Researcher: A tryptophan sits on a strand at the binding site of our target, a bacterial YgiT-type zinc finger domain-containing protein.

The target sequence is: MSNNKTKYDYGKCHVCGEQMEERQIKQDFWLKGSLVVIEGVPAGVCPQCGEKVVRAEVGRQLATLVGNVKRARKARTISVPVLRYAKEVA

The starting minibinder, 81 residues long, is: NPTYPIEISDKPFYLLVLREALRLYEEAKKLKVGESVTYLFRSKKGHRARVIIRRLSKKTLMMNLYFSSGTRLKILFDNVQ

This is the structural model for those sequences.
């Protein structure tokens, strides 16, 4: 079993004990009245329960990105419907 | 006193909370396995965050960030002595 790439070992999930797998995730940041989503974030993800964890360097990069979001004028946008629970189940 | 909220500017709240939590991480290195410490943050405009740092093993710490906005982030630190 030969592999020239070194994969980061995220270890076991601290909720359920399953081995975490490296995946890319989307991380949301709710900014007063708006939503910013950062895609392609490398993370450890538990295949059993869905817990997600990022490495410290990734956390620092996310903080910088979200702190500079006003400067990302070319970001792709999507429309998101907003439903009110009380009106939808009445 | 970890029960008193740390005041943080709200421009930009997420960045400044994370920066300050990472600075406070140095004190968290003293935790024994299984121990945790909690920091509370607030801004003048009422933004709040709770940051919990737990030592998971001899070499790893976990930081959980819970923002009043609903945003959550979990950060793993390895090679921690």
């Amino acid at each position: 079993m030969s592999n020239n790439k070194t994969k980061y070992d995220y270890g076991k999930c601290h909720v359920c004990g399953e081995q975490m797998e490296e995946r890319q995730i989307k991380q949301d940041f709710w900014l007063k009245g708006s939503l910013v989503v950062i895609e392609g974030v490398p993370a450890g993800v538990c295949p059993q329960c869905g817990e997600k964890v990022v490495r410290a360097e990734v956390g620092r990069q996310l903080a910088t990105l979200v702190g500079n979001v006003k400067r990302a004028r070319k970001a792709r946008t999507i429309s998101v419907p907003v439903l009110r629970y009380a009106k939808e189940v009445a | 006193n970890p029960t008193y909220p740390i005041e943080i500017s709200d421009k930009p709240f997420y960045l400044l909370v994370l920066r300050e939590a990472l600075r406070l991480y140095e004190e968290a290195k003293k935790l024994k396995v299984g121990e945790s410490v909690t920091y509370l943050f607030r801004s003048k405009k009422g933004h709040r965050a709770r940051v919990i740092i737990r030592r998971l093993s001899k070499k790893t710490l976990m930081m959980n960030l819970y923002f009043s906005s609903g945003t959550r982030l979990k950060i793993l630190f390895d090679n921690v002595q």

How do they meet?

Modeller: Every structure here is a computational estimate, as is every gain, loss or tie; nothing is measured. The binder's fifth strand pairs with the target backbone at V54 and A56. Its first helix lies against target R60, A63 and G67, and reaches that tryptophan, W30.

Researcher: Is the P12->N variant predicted to be the better binder?

Modeller: No, it is predicted comparable. The loop proline rests against target G67, which asparagine only grazes, so that contact seems to matter little. The start remains the parent sequence.

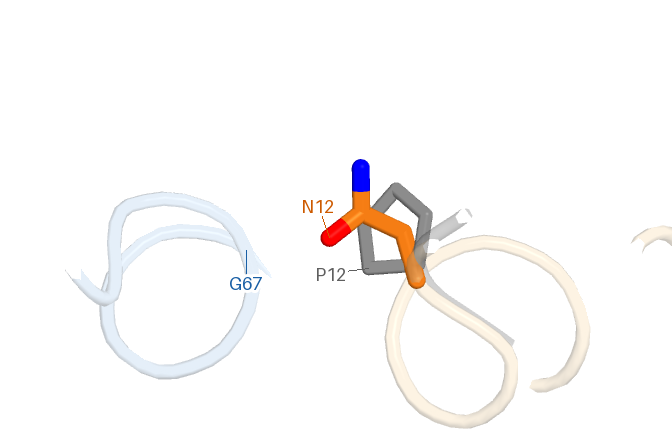
P12->N beside target G67, with the old side chain gray, the new one orange and the target blue. These views use one predicted model apiece and draw its polar contacts as dashes; the description keeps to bonds found in a majority of the models.

Researcher: Is predicted binding better after L15->F with F77->Y, or not?

Modeller: Not better; it is unchanged, and neither is kept. On the first helix, phenylalanine retains leucine's contacts with target A63 and G67 and adds T64. On the fifth strand, either ring at 77 meets target A56. The extra bulk brings no evident benefit.

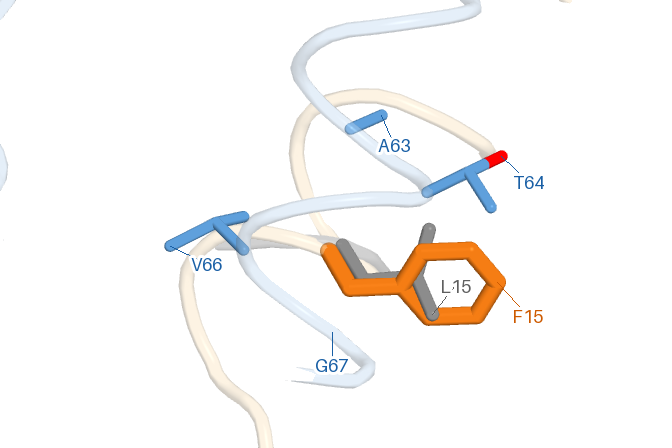
L15->F with target A63, T64, V66 and G67.

Researcher: Is K74->N tolerated without loss of predicted affinity?

Modeller: Yes, and predicted affinity even improves, so this becomes the parent sequence. This fifth-strand residue trades a salt bridge to target E51 for hydrogen bonds to E51 and the K52 backbone, keeping its contacts with V53 and V54. Binder R72 takes over the salt bridge. A short amide may fit the paired strands better than a long, flexible lysine.

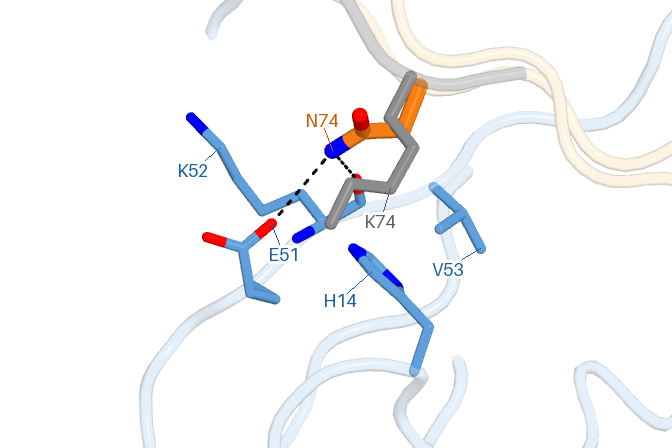
K74->N with target H14, E51, K52 and V53.

Researcher: Any predicted binding penalty from Y25->F?

Modeller: None, and no bonus either, so the parent sequence stays. Neither ring at this first-helix position makes lasting contact with the target, which may be why the hydroxyl is dispensable.

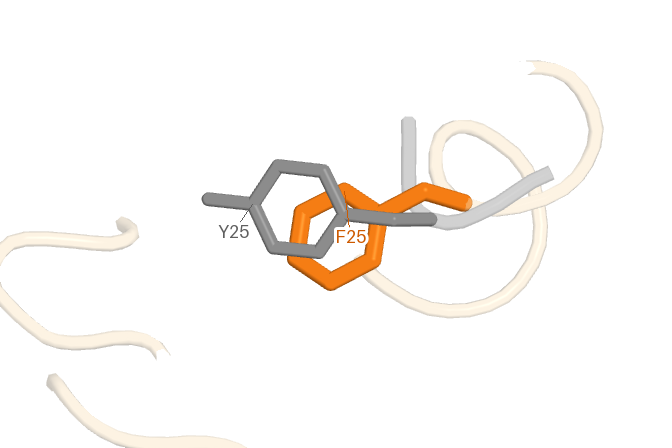
Y25->F, with no target residue near enough to draw.

Researcher: Rank L15->Y with Y25->V against the parent sequence: which is predicted to bind more strongly?

Modeller: The variant appears stronger, and both mutations carry forward. Tyrosine covers target A63 and G67 as leucine does, while position 25 still has no stable contact. Binder L73 and I75 gain packing, though P12 and S69 lose theirs. The interface may settle differently, but neither mutation can be credited alone.

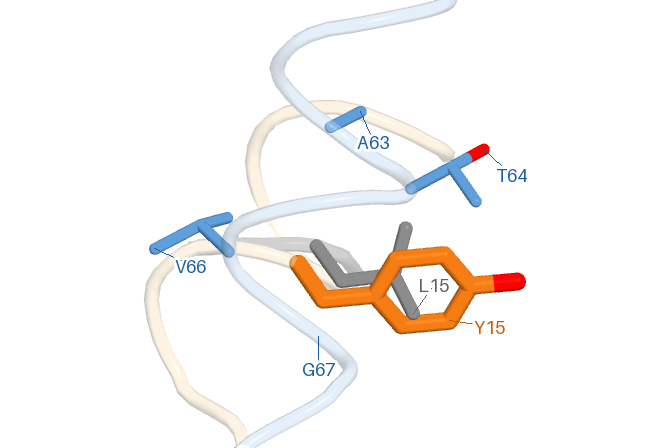
L15->Y with target A63, T64, V66 and G67.

Researcher: Is the F77->V variant predicted to bind better?

Modeller: No, about the same, so F77 stays. Phenylalanine lies against target A56, while the smaller valine hardly reaches it. That packing seems to contribute little.

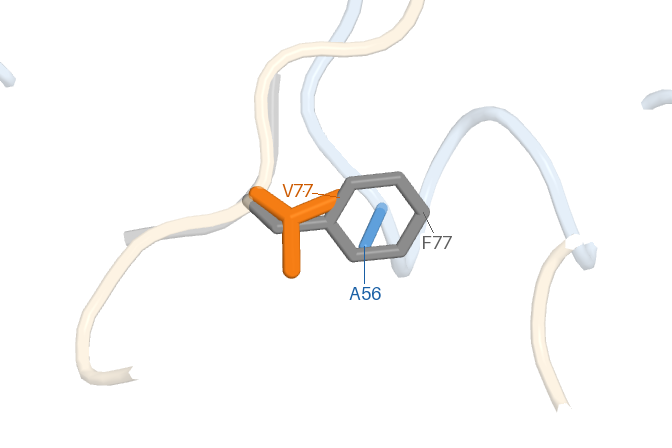
F77->V beside target A56.

Researcher: Does P12->Y improve modelled binding, or not?

Modeller: It leaves it unchanged, and proline stays. In this parent sequence P12 has no persistent target contact, and even a large tyrosine only brushes target G67.

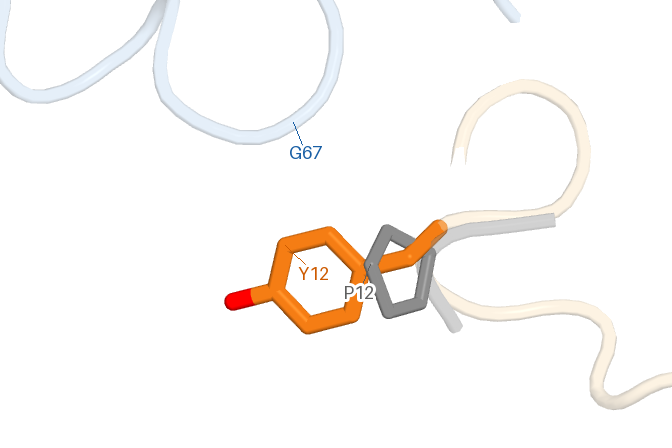
P12->Y beside target G67.

Researcher: Is T71->R tolerated without loss of predicted affinity?

Modeller: No, predicted affinity is lost, so T71 stays. This fifth-strand threonine touches target F29 and hydrogen-bonds to the W30 backbone. Arginine instead lies against D28 and W30, forming a salt bridge with D28. Binder Y14 also loses its bond to the target W30 backbone. The new charge pair apparently cannot offset the disturbance.

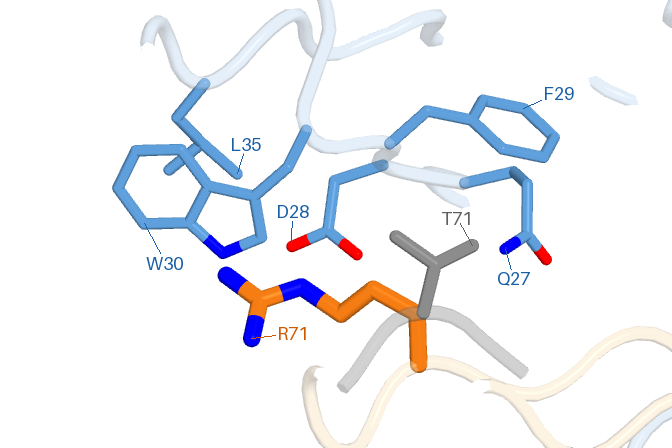
T71->R with target Q27, D28, F29, W30 and L35.

Researcher: Any computed penalty from T71->I?

Modeller: None, but no bonus, so it is not kept. Isoleucine packs against target D28, F29 and W30. The same two hydrogen bonds disappear, so their loss alone cannot explain arginine's result. A compact, branched shape like threonine's may be what suits this spot.

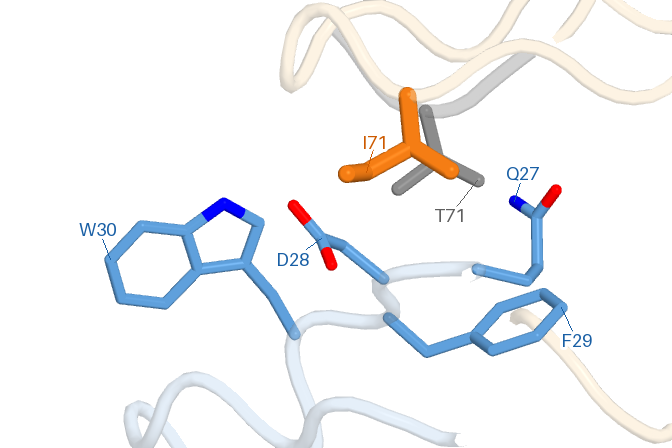
T71->I with target Q27, D28, F29 and W30.

Researcher: Which is expected to bind more strongly, Y15->I with N74->W or the parent sequence?

Modeller: The parent sequence, by a wide margin, and it stays. Isoleucine keeps contact with target A63 and G67 and adds V66. Tryptophan preserves the backbone pairing with target V54 but replaces the hydrogen bonds to E51 and K52 with packing. A bulky ring in that polar spot is a plausible cause, though the two mutations are not separated.

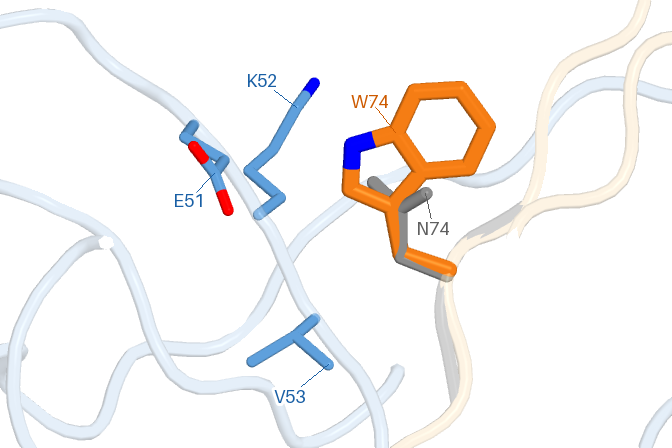
N74->W with target E51, K52 and V53.

Researcher: Is the variant with L73->F and D78->E predicted to be the better binder?

Modeller: No, it is predicted comparable, and neither fifth-strand mutation is kept. Phenylalanine still touches target Q27 but exchanges V54 and L62 for F29. Glutamate, like aspartate, packs against target Y8 and hydrogen-bonds to it. It looks like an even trade.

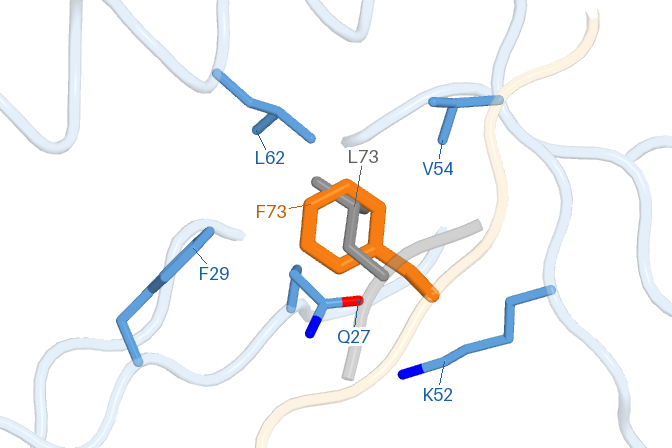
L73->F with target Q27, F29, K52, V54 and L62.

Researcher: Is predicted binding better after Y14->E, or not?

Modeller: Better, yes, and E14 joins the parent sequence. On the first helix, glutamate gives up tyrosine's packing against target F29, L31 and V66, but still touches W30 and bonds to its backbone. The preceding binder loop gains contacts: S9 bonds to target K32, K11 bonds to the target G67 backbone, and P12 meets target L31. Removing the ring may let that loop settle closer.

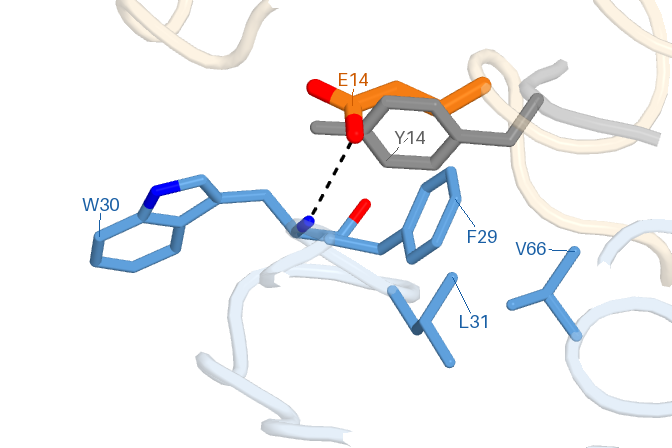
Y14->E with target F29, W30, L31 and V66.

Researcher: Are I75->F and D78->H tolerated together?

Modeller: No, computed affinity falls, and both are dropped. On the fifth strand, phenylalanine adds target G59 to isoleucine's contact with V54, and histidine keeps aspartate's interactions with target Y8. These local contacts do not explain the decline, although the distant binder loop loses its bonds to target K32 and G67.

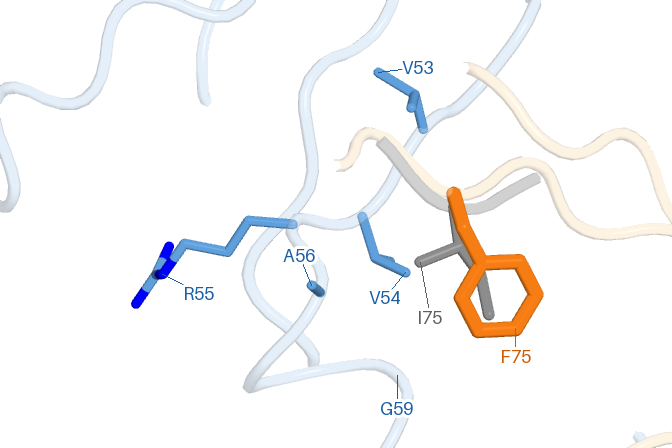
I75->F with target V53, V54, R55, A56 and G59.

Researcher: Any predicted binding penalty from K11->E with Y15->L?

Modeller: None, and no gain, so the parent sequence stands. Residue 11 swaps its bond to the target G67 backbone for packing against K32. Leucine covers target A63, V66 and G67 just as tyrosine does, suggesting that a ring is not essential there.

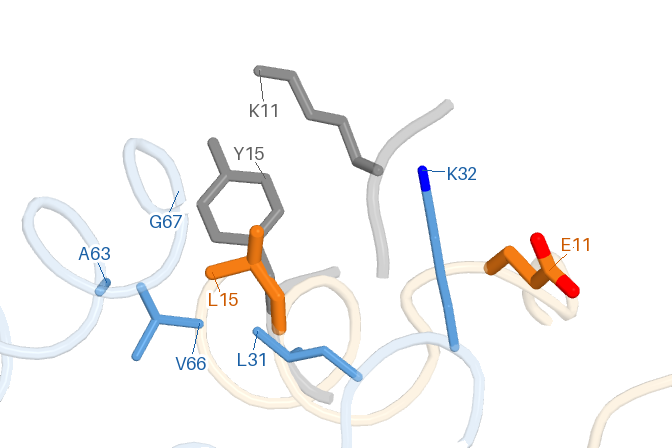
Y15->L and K11->E with target L31, K32, A63, V66 and G67.

Researcher: Rank L56->A with N74->S against the parent sequence: which has stronger predicted binding?

Modeller: Neither; they look equivalent, and the parent sequence stays. Position 56, on the third strand, has no lasting target contact either way. Serine retains the contacts with target V53 and V54 but lacks asparagine's bonds to E51 and K52. Being small and polar may therefore matter more at 74 than those particular bonds.

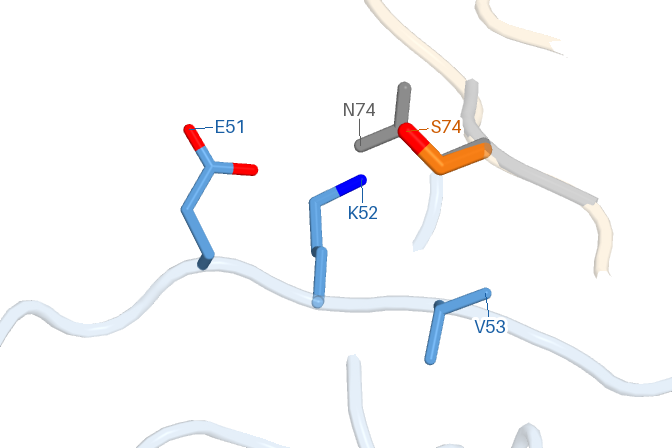
N74->S with target E51, K52 and V53.

Researcher: Is D10->N with K11->D predicted to make a better binder?

Modeller: No, a comparable one, and neither loop mutation is kept. Residue 10 loses a faint contact with target K32. Aspartate at 11 forms a salt bridge with K32 in place of lysine's bond to target G67, while binder S9 loses its bond to K32. The gains and losses may cancel.

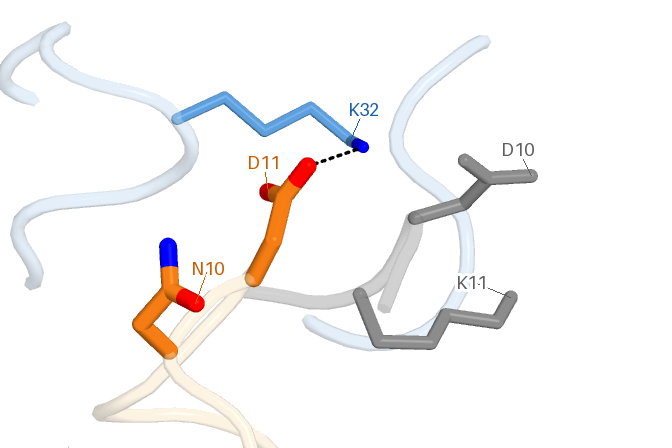
K11->D and D10->N near target K32, with the old binder superimposed on the new pose.

Researcher: Is modelled binding better after K11->S, or not?

Modeller: Not better; unchanged, so K11 stays. Serine loses the bond to the target G67 backbone and finds no stable replacement, and binder S9 again lets go of target K32. Both bonds seem dispensable.

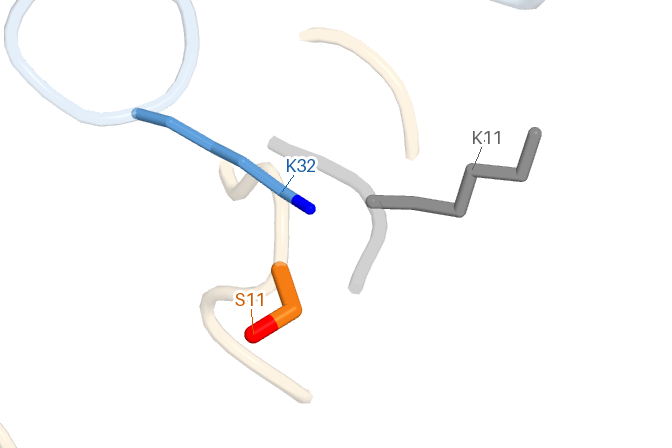
K11->S near target K32, with the old binder superimposed on the new pose.

Researcher: Which design ranks best overall?

Modeller: The one carrying Y14->E, L15->Y, Y25->V and K74->N. It is predicted to bind far better than the start, and its interface is modelled with confidence.

Its sequence is: NPTYPIEISDKPFEYLVLREALRLVEEAKKLKVGESVTYLFRSKKGHRARVIIRRLSKKTLMMNLYFSSGTRLNILFDNVQ

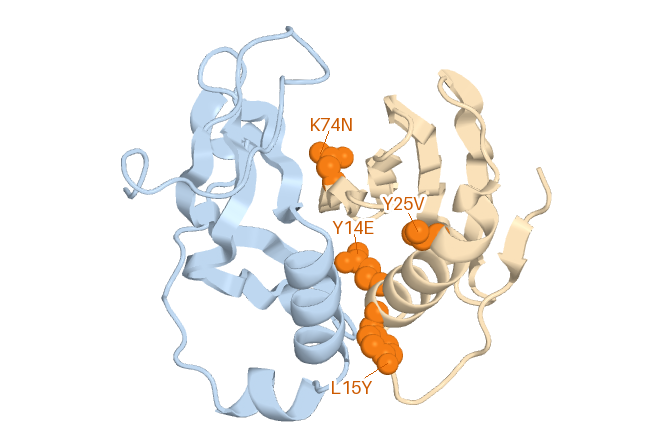
The final complex, with the target pale blue, the binder pale orange and side chains that differ from the start as orange spheres.

Researcher: What does this target want from a binder?

Modeller: The predictions favor a strand that pairs through binder positions 74 and 76 with target V54 and A56. Along it, binder L73, I75 and L76 supply hydrophobic packing, R72 pairs with target E51, and an acid at 78 bonds to target Y8. Position 74 does best with a small polar residue, asparagine or serine, and 71 with a compact branched one, threonine or isoleucine.

On the binder helix, they favor glutamate over tyrosine at 14, beside target W30, and leucine or an aromatic residue at 15, over target A63 and G67. Binder positions 10, 11, 12 and 77 accept the substitutions tried. They disfavor arginine at 71, phenylalanine at 75 combined with histidine at 78, and above all tryptophan at 74 combined with isoleucine at 15. Along the binder's pairing strand, no variant with a larger side chain improves predicted binding.